# Shaping a nanobody against KaiB

The target is the circadian clock protein KaiB from Sedimentisphaera, or possibly one domain of it. The binding site combines helices, strands and loops, and is largely hydrophobic. All structures and binding effects here are computed estimates that only experiments could confirm.

Target sequence: MSGDNTLMVLRLYVAGKNVNSTLAIENLEKLCRRCNSFEYDLKIVDVLKNPETALEKGIFVTPALEILEPAPGGMVYGTLSDSAVLKPFFPNL

Starting nanobody: QVQLVESGGGLVQAGGSLRLSCAASGSTSGILAMGWYRQAPGKQRELVAAILSSGETYYADSVKGRFTLSRDNAKNTVYLQMNSLKPEDTAVYYCNVQKYVDYWGQGTQVTVSS

Predicted starting complex, target first:
């Protein structure tokens, strides 16, 4: 349906440029292209640039995907390679 | 699936102590972190303390020196020893486990009276 304009607000937390960060970014981009039920507001956040902010949010493990909208949202940890883990947040996956 | 059972909350006078426990059951292999968050009425949930699978611990500045987090790996259980409690510590305390996603307990009330 062309009228599905639900906004998904995503923040992907990474620690610098390593293999896991690269995999998570690539997998997230693929996921967003495959799941076109949403419009995406995606930002990639390097926790090494502002580690105090990450700790305050409870980001101890990277990569971590924060789903801010739609409610209830949540966190997905790791490289985003397991579609079973992602399925509750991304319908039609 | 991970299920969490919290216990140890209650009413205590300022300066007193409480010990919270949180036992994880179910699919507990691969846990990355365990810890405690708290939420007071009208406030956002905030980190209190966490312990990583490495054993490394993190504490909110407001609780450092007063709260101690420990883990019993054989029981998949974390304990939060809360000493020198202040009225500002009054909140619902939630156990959190980070695996592939967050798992949350139902919360346990801690009330610190003056």
């Amino acid at each position: 349906m062309s009228g599905d304009n639900t906004l998904m607000v995503l923040r992907l937390y990474v620690a610098g440029k390593n293999v896991n960060s690269t995999l998570a970014i690539e997998n997230l981009e693929k996921l967003c292209r495959r799941c076109n039920s949403f419009e995406y507001d995606l930002k990639i956040v390097d926790v090494l640039k502002n580690p105090e902010t990450a700790l305050e949010k409870g980001i101890f493990v990277t990569p971590a995907l924060e789903i801010l909208e739609p409610a209830p949202g949540g966190m997905v940890y790791g490289t985003l390679s397991d579609s079973a883990v992602l399925k509750p947040f991304f319908p039609n996956l | 699936q991970v299920q969490l059972v919290e216990s140890g909350g209650g009413l205590v006078q300022a300066g007193g102590s409480l010990r919270l426990s949180c036992a994880a059951s179910g699919s507990t292999s691969g846990i990355l972190a365990m810890g405690w968050y708290r939420q007071a009425p009208g406030k956002q949930r905030e980190l209190v303390a966490a312990i990583l699978s490495s054993g490394e611990t993190y504490y909110a500045d407001s609780v450092k020196g007063r709260f101690t987090l420990s883990r019993d790996n054989a029981k998949n259980t974390v304990y939060l020893q809360m000493n020198s409690l202040k009225p500002e510590d009054t909140a619902v305390y939630y156990c959190n486990v980070q695996k592939y996603v967050d798992y949350w307990g139902q919360g346990t009330q801690v009330t610190v009276s003056s």

Numbering runs sequentially along each chain, without an antibody scheme. The KaiB site comprises L55, E56, K57, V85 and F89 in helices, M75, V76 and Y77 in strands, and G58, F60 and V61 in loops. Substitutions are always in the nanobody, and the residues they touch are KaiB's. Each variant is built on, and compared with, the incumbent, the best design so far.

## Variant 1

Problem: In CDR3, V101 only grazes KaiB's M75, V76, Y77, V85 and F89. What does V to I at position 101 do?

Solution: The modelled interface deteriorates, and the starting design stays. I101 packs against V76, so the contacts do not explain the setback.

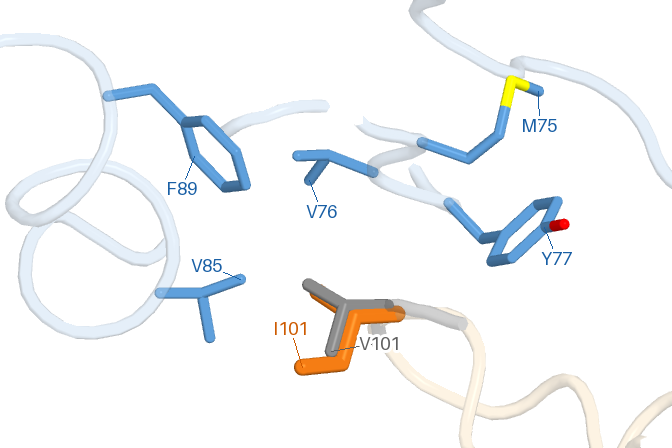
V to I at position 101 near KaiB's V76 and F89, with the old side chain gray, the new one orange and target residues blue. Only one of the repeated predictions is pictured each time, with dashes for its possible hydrogen bonds; the description keeps to bonds found in a majority of the models.

## Variant 2

Problem: Y100 in CDR3 forms a backbone-to-backbone hydrogen bond with KaiB's Y77 and rests on V85. How does Y to M at position 100 fare?

Solution: This variant is more likely to bind, by the model, and becomes the incumbent. M100 keeps those contacts, suggesting the ring is dispensable. The gain comes despite the nanobody's D61 nearing KaiB's like-charged E52.

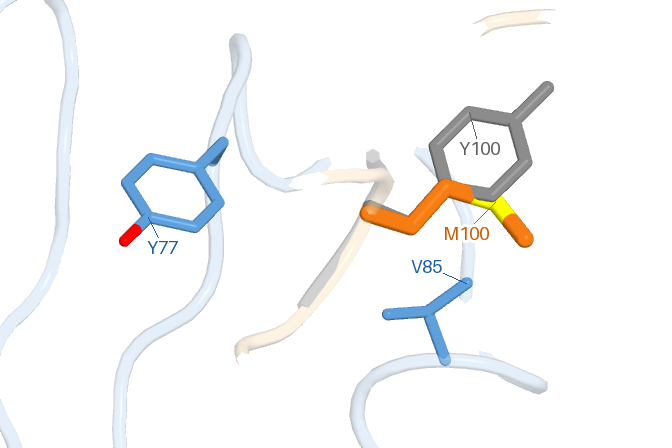
Y to M at position 100, with KaiB's Y77 and V85.

## Variant 3

Problem: A50 in CDR2 touches KaiB's F60, while D102 in CDR3 lies against M75 and Y77 and hydrogen-bonds to Y77. What follows from A to G at position 50 with D to Q at position 102?

Solution: By the model, binding is far less likely, and the pair is dropped. No reliable pose emerges. Removing a methyl group or replacing the short carboxylate could be responsible.

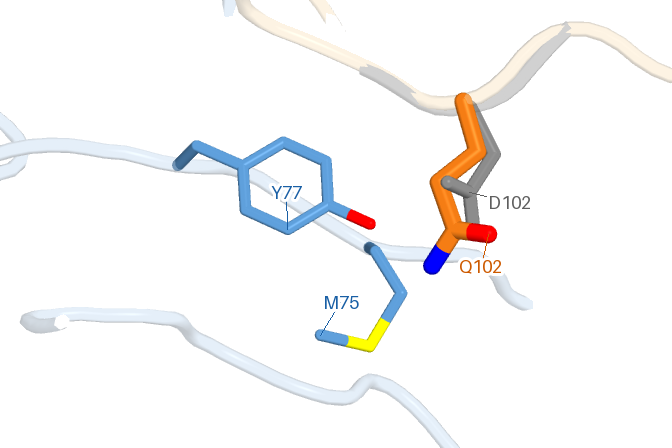
D to Q at position 102, overlaid on the earlier pose with KaiB's M75 and Y77.

## Variant 4

Problem: Q98 in CDR3 hydrogen-bonds to KaiB's G58 backbone and to Y77, which it also leans on. A50 touches F60. What about A to I at position 50 with Q to V at position 98?

Solution: The modelled interface deteriorates, so neither is kept. V98 still touches Y77, but its side chain cannot hydrogen-bond. I50 meets F60, yet the nanobody's L52 leaves F60 and its Y58 leaves L55, perhaps through crowding.

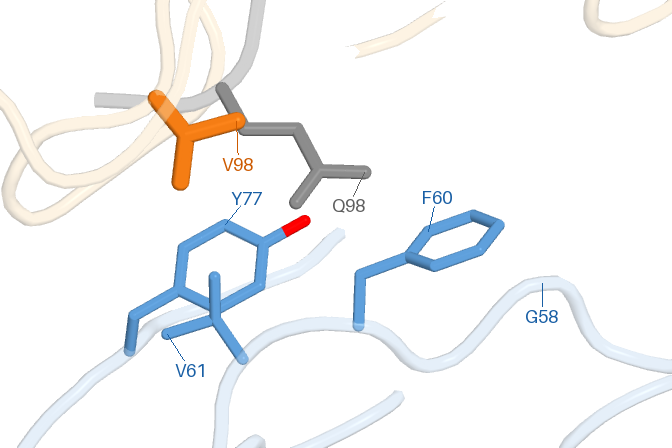
Q to V at position 98, with KaiB's G58, F60, V61 and Y77.

## Variant 5

Problem: Y58 in CDR2 covers KaiB's L55 and F60. What happens with Y to F at position 58?

Solution: The variant is less likely to bind, by the model, and is discarded. F58 keeps the same partners, and the D61–E52 charge pairing disappears. The hydroxyl seems useful, though the contacts do not show why.

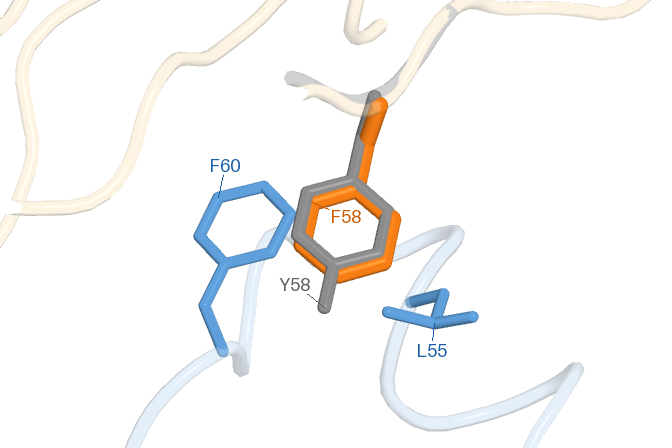
Y to F at position 58, with KaiB's L55 and F60.

## Variant 6

Problem: Q98 bridges KaiB's G58 and Y77, while V101 brushes the surface. How do Q to R at position 98 and V to I at position 101 fare together?

Solution: The incumbent stays, as the modelled interface deteriorates. R98 preserves the hydrogen bonds and also reaches F60 and V61. However, I101 makes only glancing contact and the nanobody's D102 loses M75, so the loop may sit less well.

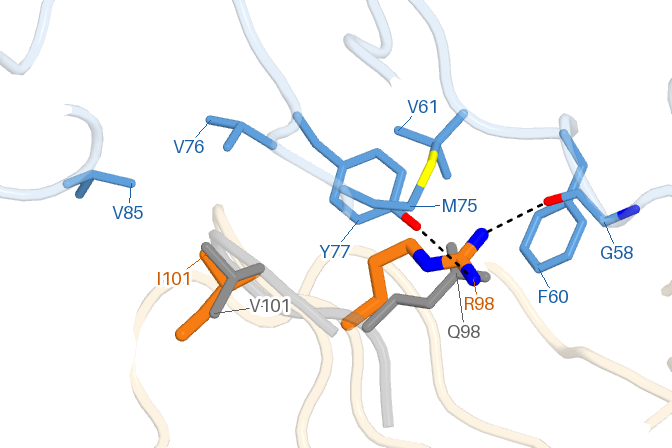
Q to R at position 98 and V to I at position 101, with KaiB's G58, F60, V61, M75, V76, Y77 and V85.

## Variant 7

Problem: Y58 lies on KaiB's L55 and F60, and V101 hardly touches the target. What comes of Y to W at position 58 with V to L at position 101?

Solution: The modelled interface deteriorates sharply, and the pair is rejected. W58 adds E56, and L101 packs against V76, V85 and F89. These richer contacts leave the decline unexplained.

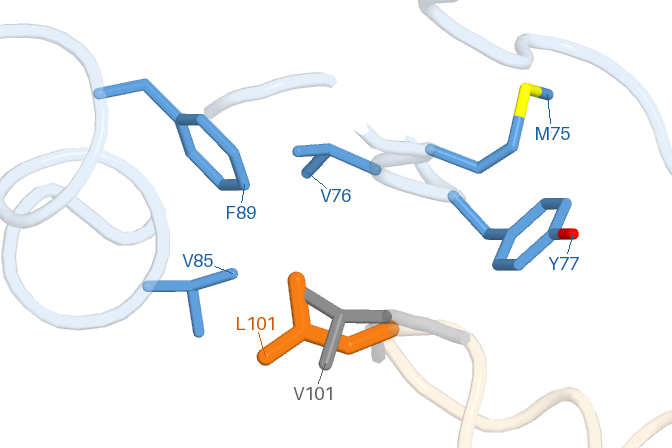
V to L at position 101, with KaiB's M75, V76, Y77, V85 and F89.

## Variant 8

Problem: D102 sits against KaiB's M75 and hydrogen-bonds to Y77. What does D to V at position 102 do?

Solution: Binding becomes far less likely, by the model, and D102 stays. The variant has no dependable pose, plausibly because valine cannot replace the carboxylate's hydrogen bond.

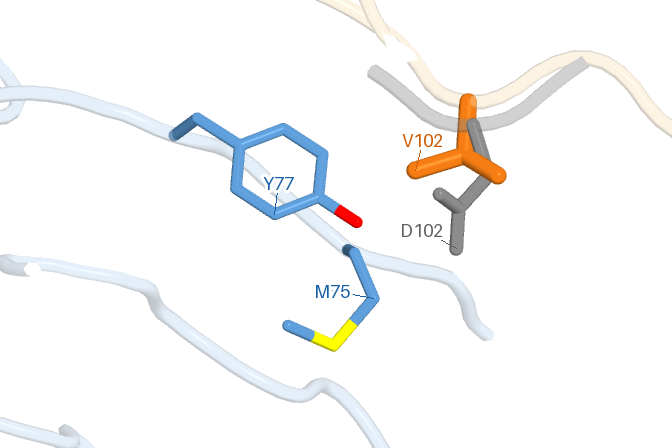
D to V at position 102, overlaid on the earlier pose with KaiB's M75 and Y77.

## Variant 9

Problem: M100 pairs with KaiB's Y77 backbone and touches V85, while V101 skims the surface. What about M to Y at position 100 with V to S at position 101?

Solution: This variant is far less likely to bind, by the model, and is dropped. It cannot be placed with confidence. Because Y100 restores the starting sequence, which has a pose, serine is the likely cause, being small and polar beside a hydrophobic patch.

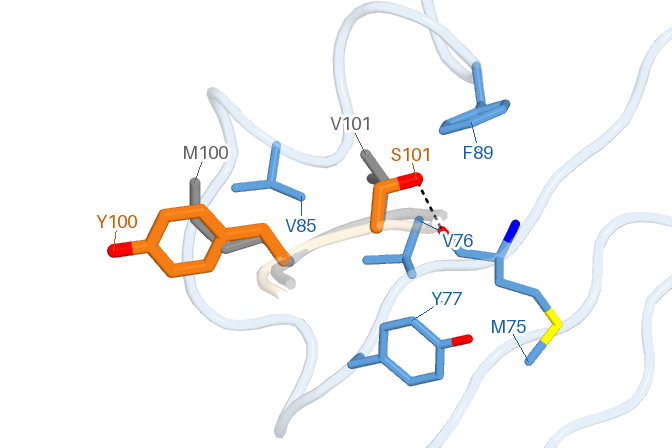
M to Y at position 100 and V to S at position 101, with KaiB's M75, V76, Y77, V85 and F89.

## Variant 10

Problem: D102 contacts KaiB's M75 and Y77, hydrogen-bonding to the latter. How does D to L at position 102 fare?

Solution: By the model, the variant is much less likely to bind, so the incumbent holds. Again no reliable pose appears. Leucine resembles aspartate in shape, which suggests that polarity or charge matters here.

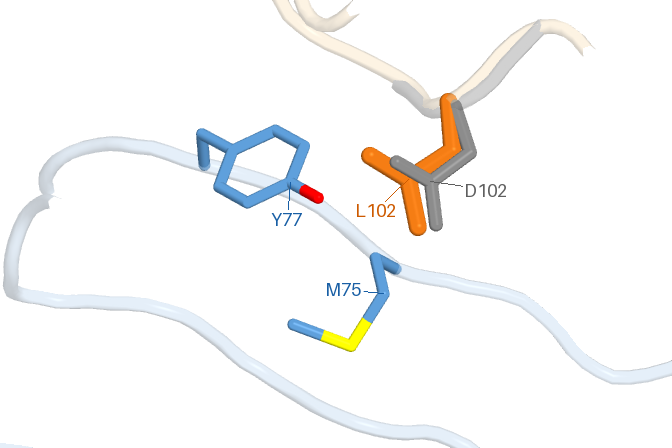
D to L at position 102, overlaid on the earlier pose with KaiB's M75 and Y77.

## Variant 11

Problem: M100 meets KaiB's Y77 and V85, and V101 grazes the patch around V76. What follows from M to D at position 100 with V to I at position 101?

Solution: The modelled interface improves, making this the incumbent. D100 keeps the backbone bond and the V85 contact, and I101 packs against V76. The D61–E52 pairing goes, as does the bond from the nanobody's Q98 to Y77. Isoleucine alone was unfavorable beside Y100, so its value may depend on its neighbor, but neither substitution can take sole credit.

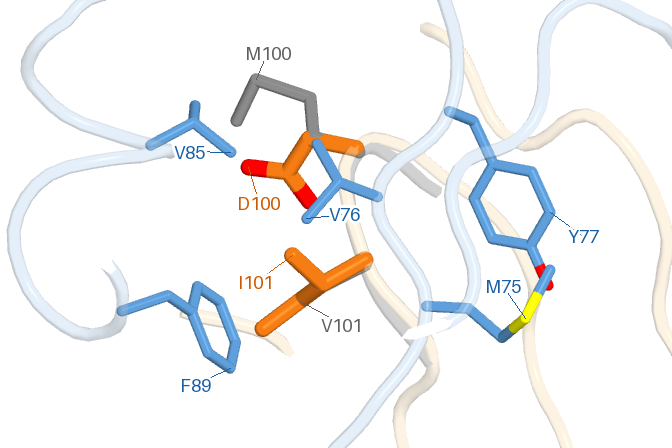
M to D at position 100 and V to I at position 101, with KaiB's M75, V76, Y77, V85 and F89.

## Variant 12

Problem: D100 holds KaiB's Y77 backbone and touches V85, while I101 rests on V76. What about D to Y at position 100 with I to M at position 101?

Solution: The modelled interface deteriorates greatly, and neither is retained. Y100 keeps the position's contacts, but M101 loses V76 and the nanobody's L32 loses Y77. Looser packing along the strand may be the cost.

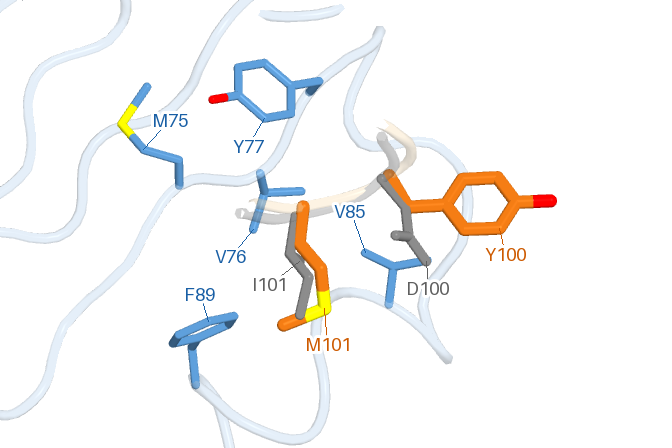
D to Y at position 100 and I to M at position 101, with KaiB's M75, V76, Y77, V85 and F89.

## Variant 13

Problem: Y58 spans KaiB's L55 and F60. What does Y to N at position 58 do?

Solution: Binding is far less likely, by the model, so tyrosine stays. N58 touches only F60, and is probably too short and polar to cover L55. The nanobody's Q98 regains its bond to Y77, which does not compensate.

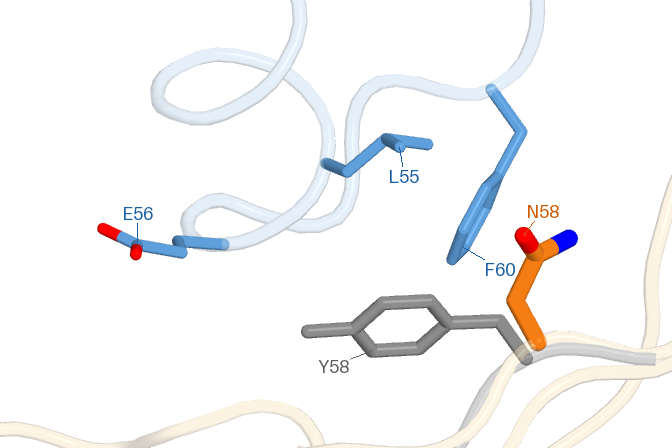
Y to N at position 58, with KaiB's L55, E56 and F60.

## Variant 14

Problem: With Y58 still on KaiB's L55 and F60, how does Y to I at position 58 fare?

Solution: The modelled interface deteriorates, and the incumbent remains. I58 keeps F60 but misses L55, and the nanobody's Q98 loses its bond to G58. Hydrophobicity apparently cannot replace the ring's reach.

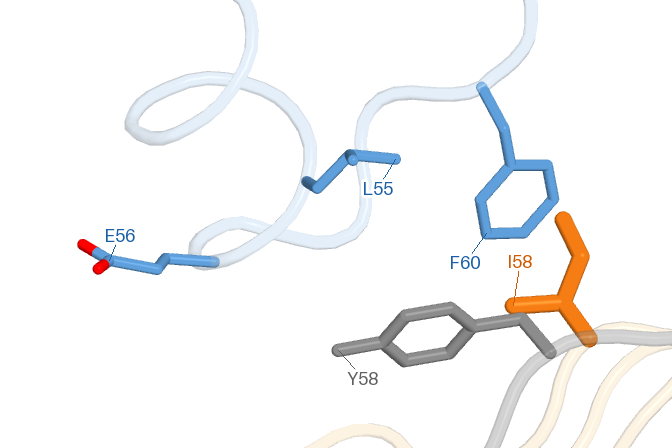
Y to I at position 58, with KaiB's L55, E56 and F60.

## Variant 15

Problem: L32 in CDR1 rests on KaiB's V61 and Y77, and I101 on V76. What comes of L to R at position 32 with I to K at position 101?

Solution: The pair is discarded as far less likely to bind, by the model. R32 keeps only V61, and K101 merely brushes the target. Charges probably suit these hydrophobic surfaces poorly, even though the nanobody gains hydrogen bonds from Q98 to Y77 and from D102's backbone to M75's.

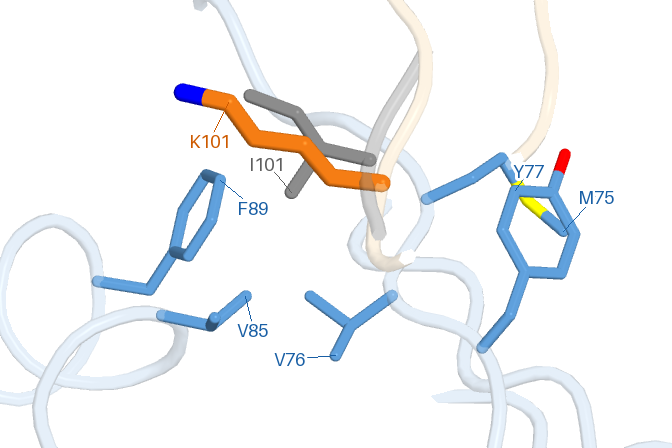
I to K at position 101, with KaiB's M75, V76, Y77, V85 and F89.

## Variant 16

Problem: Q98 hydrogen-bonds to KaiB's G58 backbone and leans on Y77. What happens with Q to L at position 98?

Solution: By the model, binding is much less likely, and Q98 stays. No trustworthy pose emerges, perhaps because leucine's side chain cannot bond to G58.

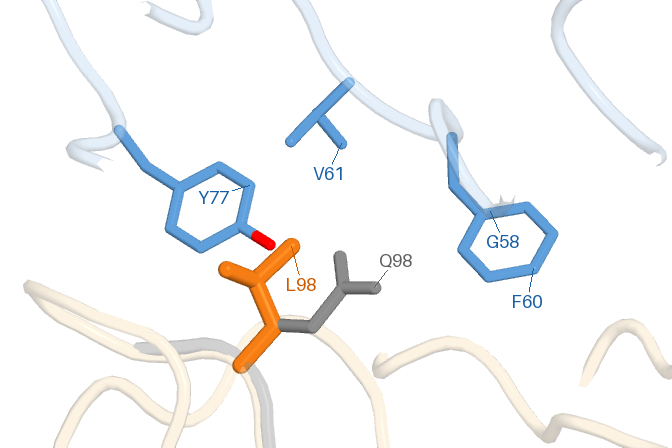
Q to L at position 98, overlaid on the earlier pose with KaiB's G58, F60, V61 and Y77.

## Variant 17

Problem: In CDR2, L52 touches KaiB's F60, while S54 has no lasting target contact. What about L to P at position 52 with S to N at position 54?

Solution: The modelled interface improves, and the variant becomes the incumbent. P52 stays on F60, N54 remains free, and the nanobody's Y58 now also reaches E56. Proline may stiffen the loop, or asparagine may favor its turn, but their effects are not separated.

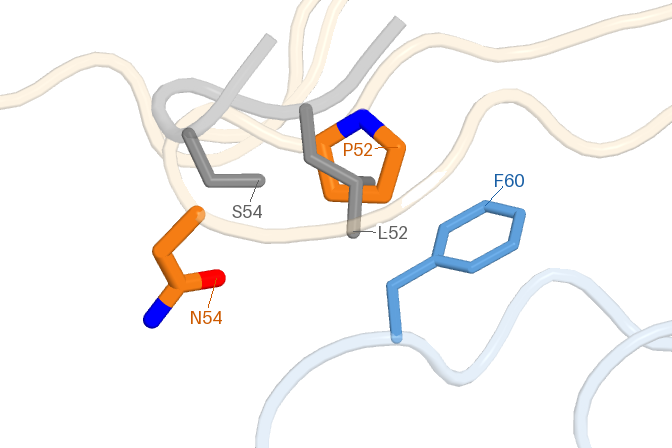
L to P at position 52 and S to N at position 54, with KaiB's F60.

## The resulting design

Variant 17 is the best overall. It differs from the start by P52, N54, D100 and I101, the last now packing against KaiB's V76 and F89. By the model, it is far more likely to bind than the starting nanobody, and its interface is predicted with confidence.

Final nanobody: QVQLVESGGGLVQAGGSLRLSCAASGSTSGILAMGWYRQAPGKQRELVAAIPSNGETYYADSVKGRFTLSRDNAKNTVYLQMNSLKPEDTAVYYCNVQKDIDYWGQGTQVTVSS

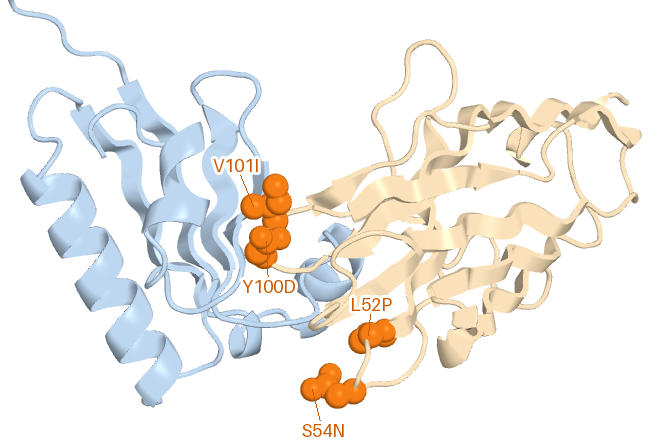
The final complex, with KaiB pale blue, the nanobody pale orange and side chains that differ from the start as orange spheres.

## What KaiB wants from a binder

The predictions favor surrounding KaiB's F60 with nonpolar side chains, here the nanobody's L47, A50, P52 and Y58. At position 58, tyrosine also covers KaiB's L55 and E56, and outperforms phenylalanine, isoleucine and asparagine.

Around KaiB's Y77, they favor the nanobody's hydrophobic L32, glutamine at 98 to bond with KaiB's G58, and aspartate at 102 to bond with Y77. Position 100 makes its backbone bond with varied side chains. Aspartate there works well paired with isoleucine at 101, which meets KaiB's V76 and F89.

They disfavor hydrophobic replacements at 98 and 102 and, judging from paired substitutions, polar or charged residues at 32 and 101. Extra contacts alone do not reliably improve the modelled interface.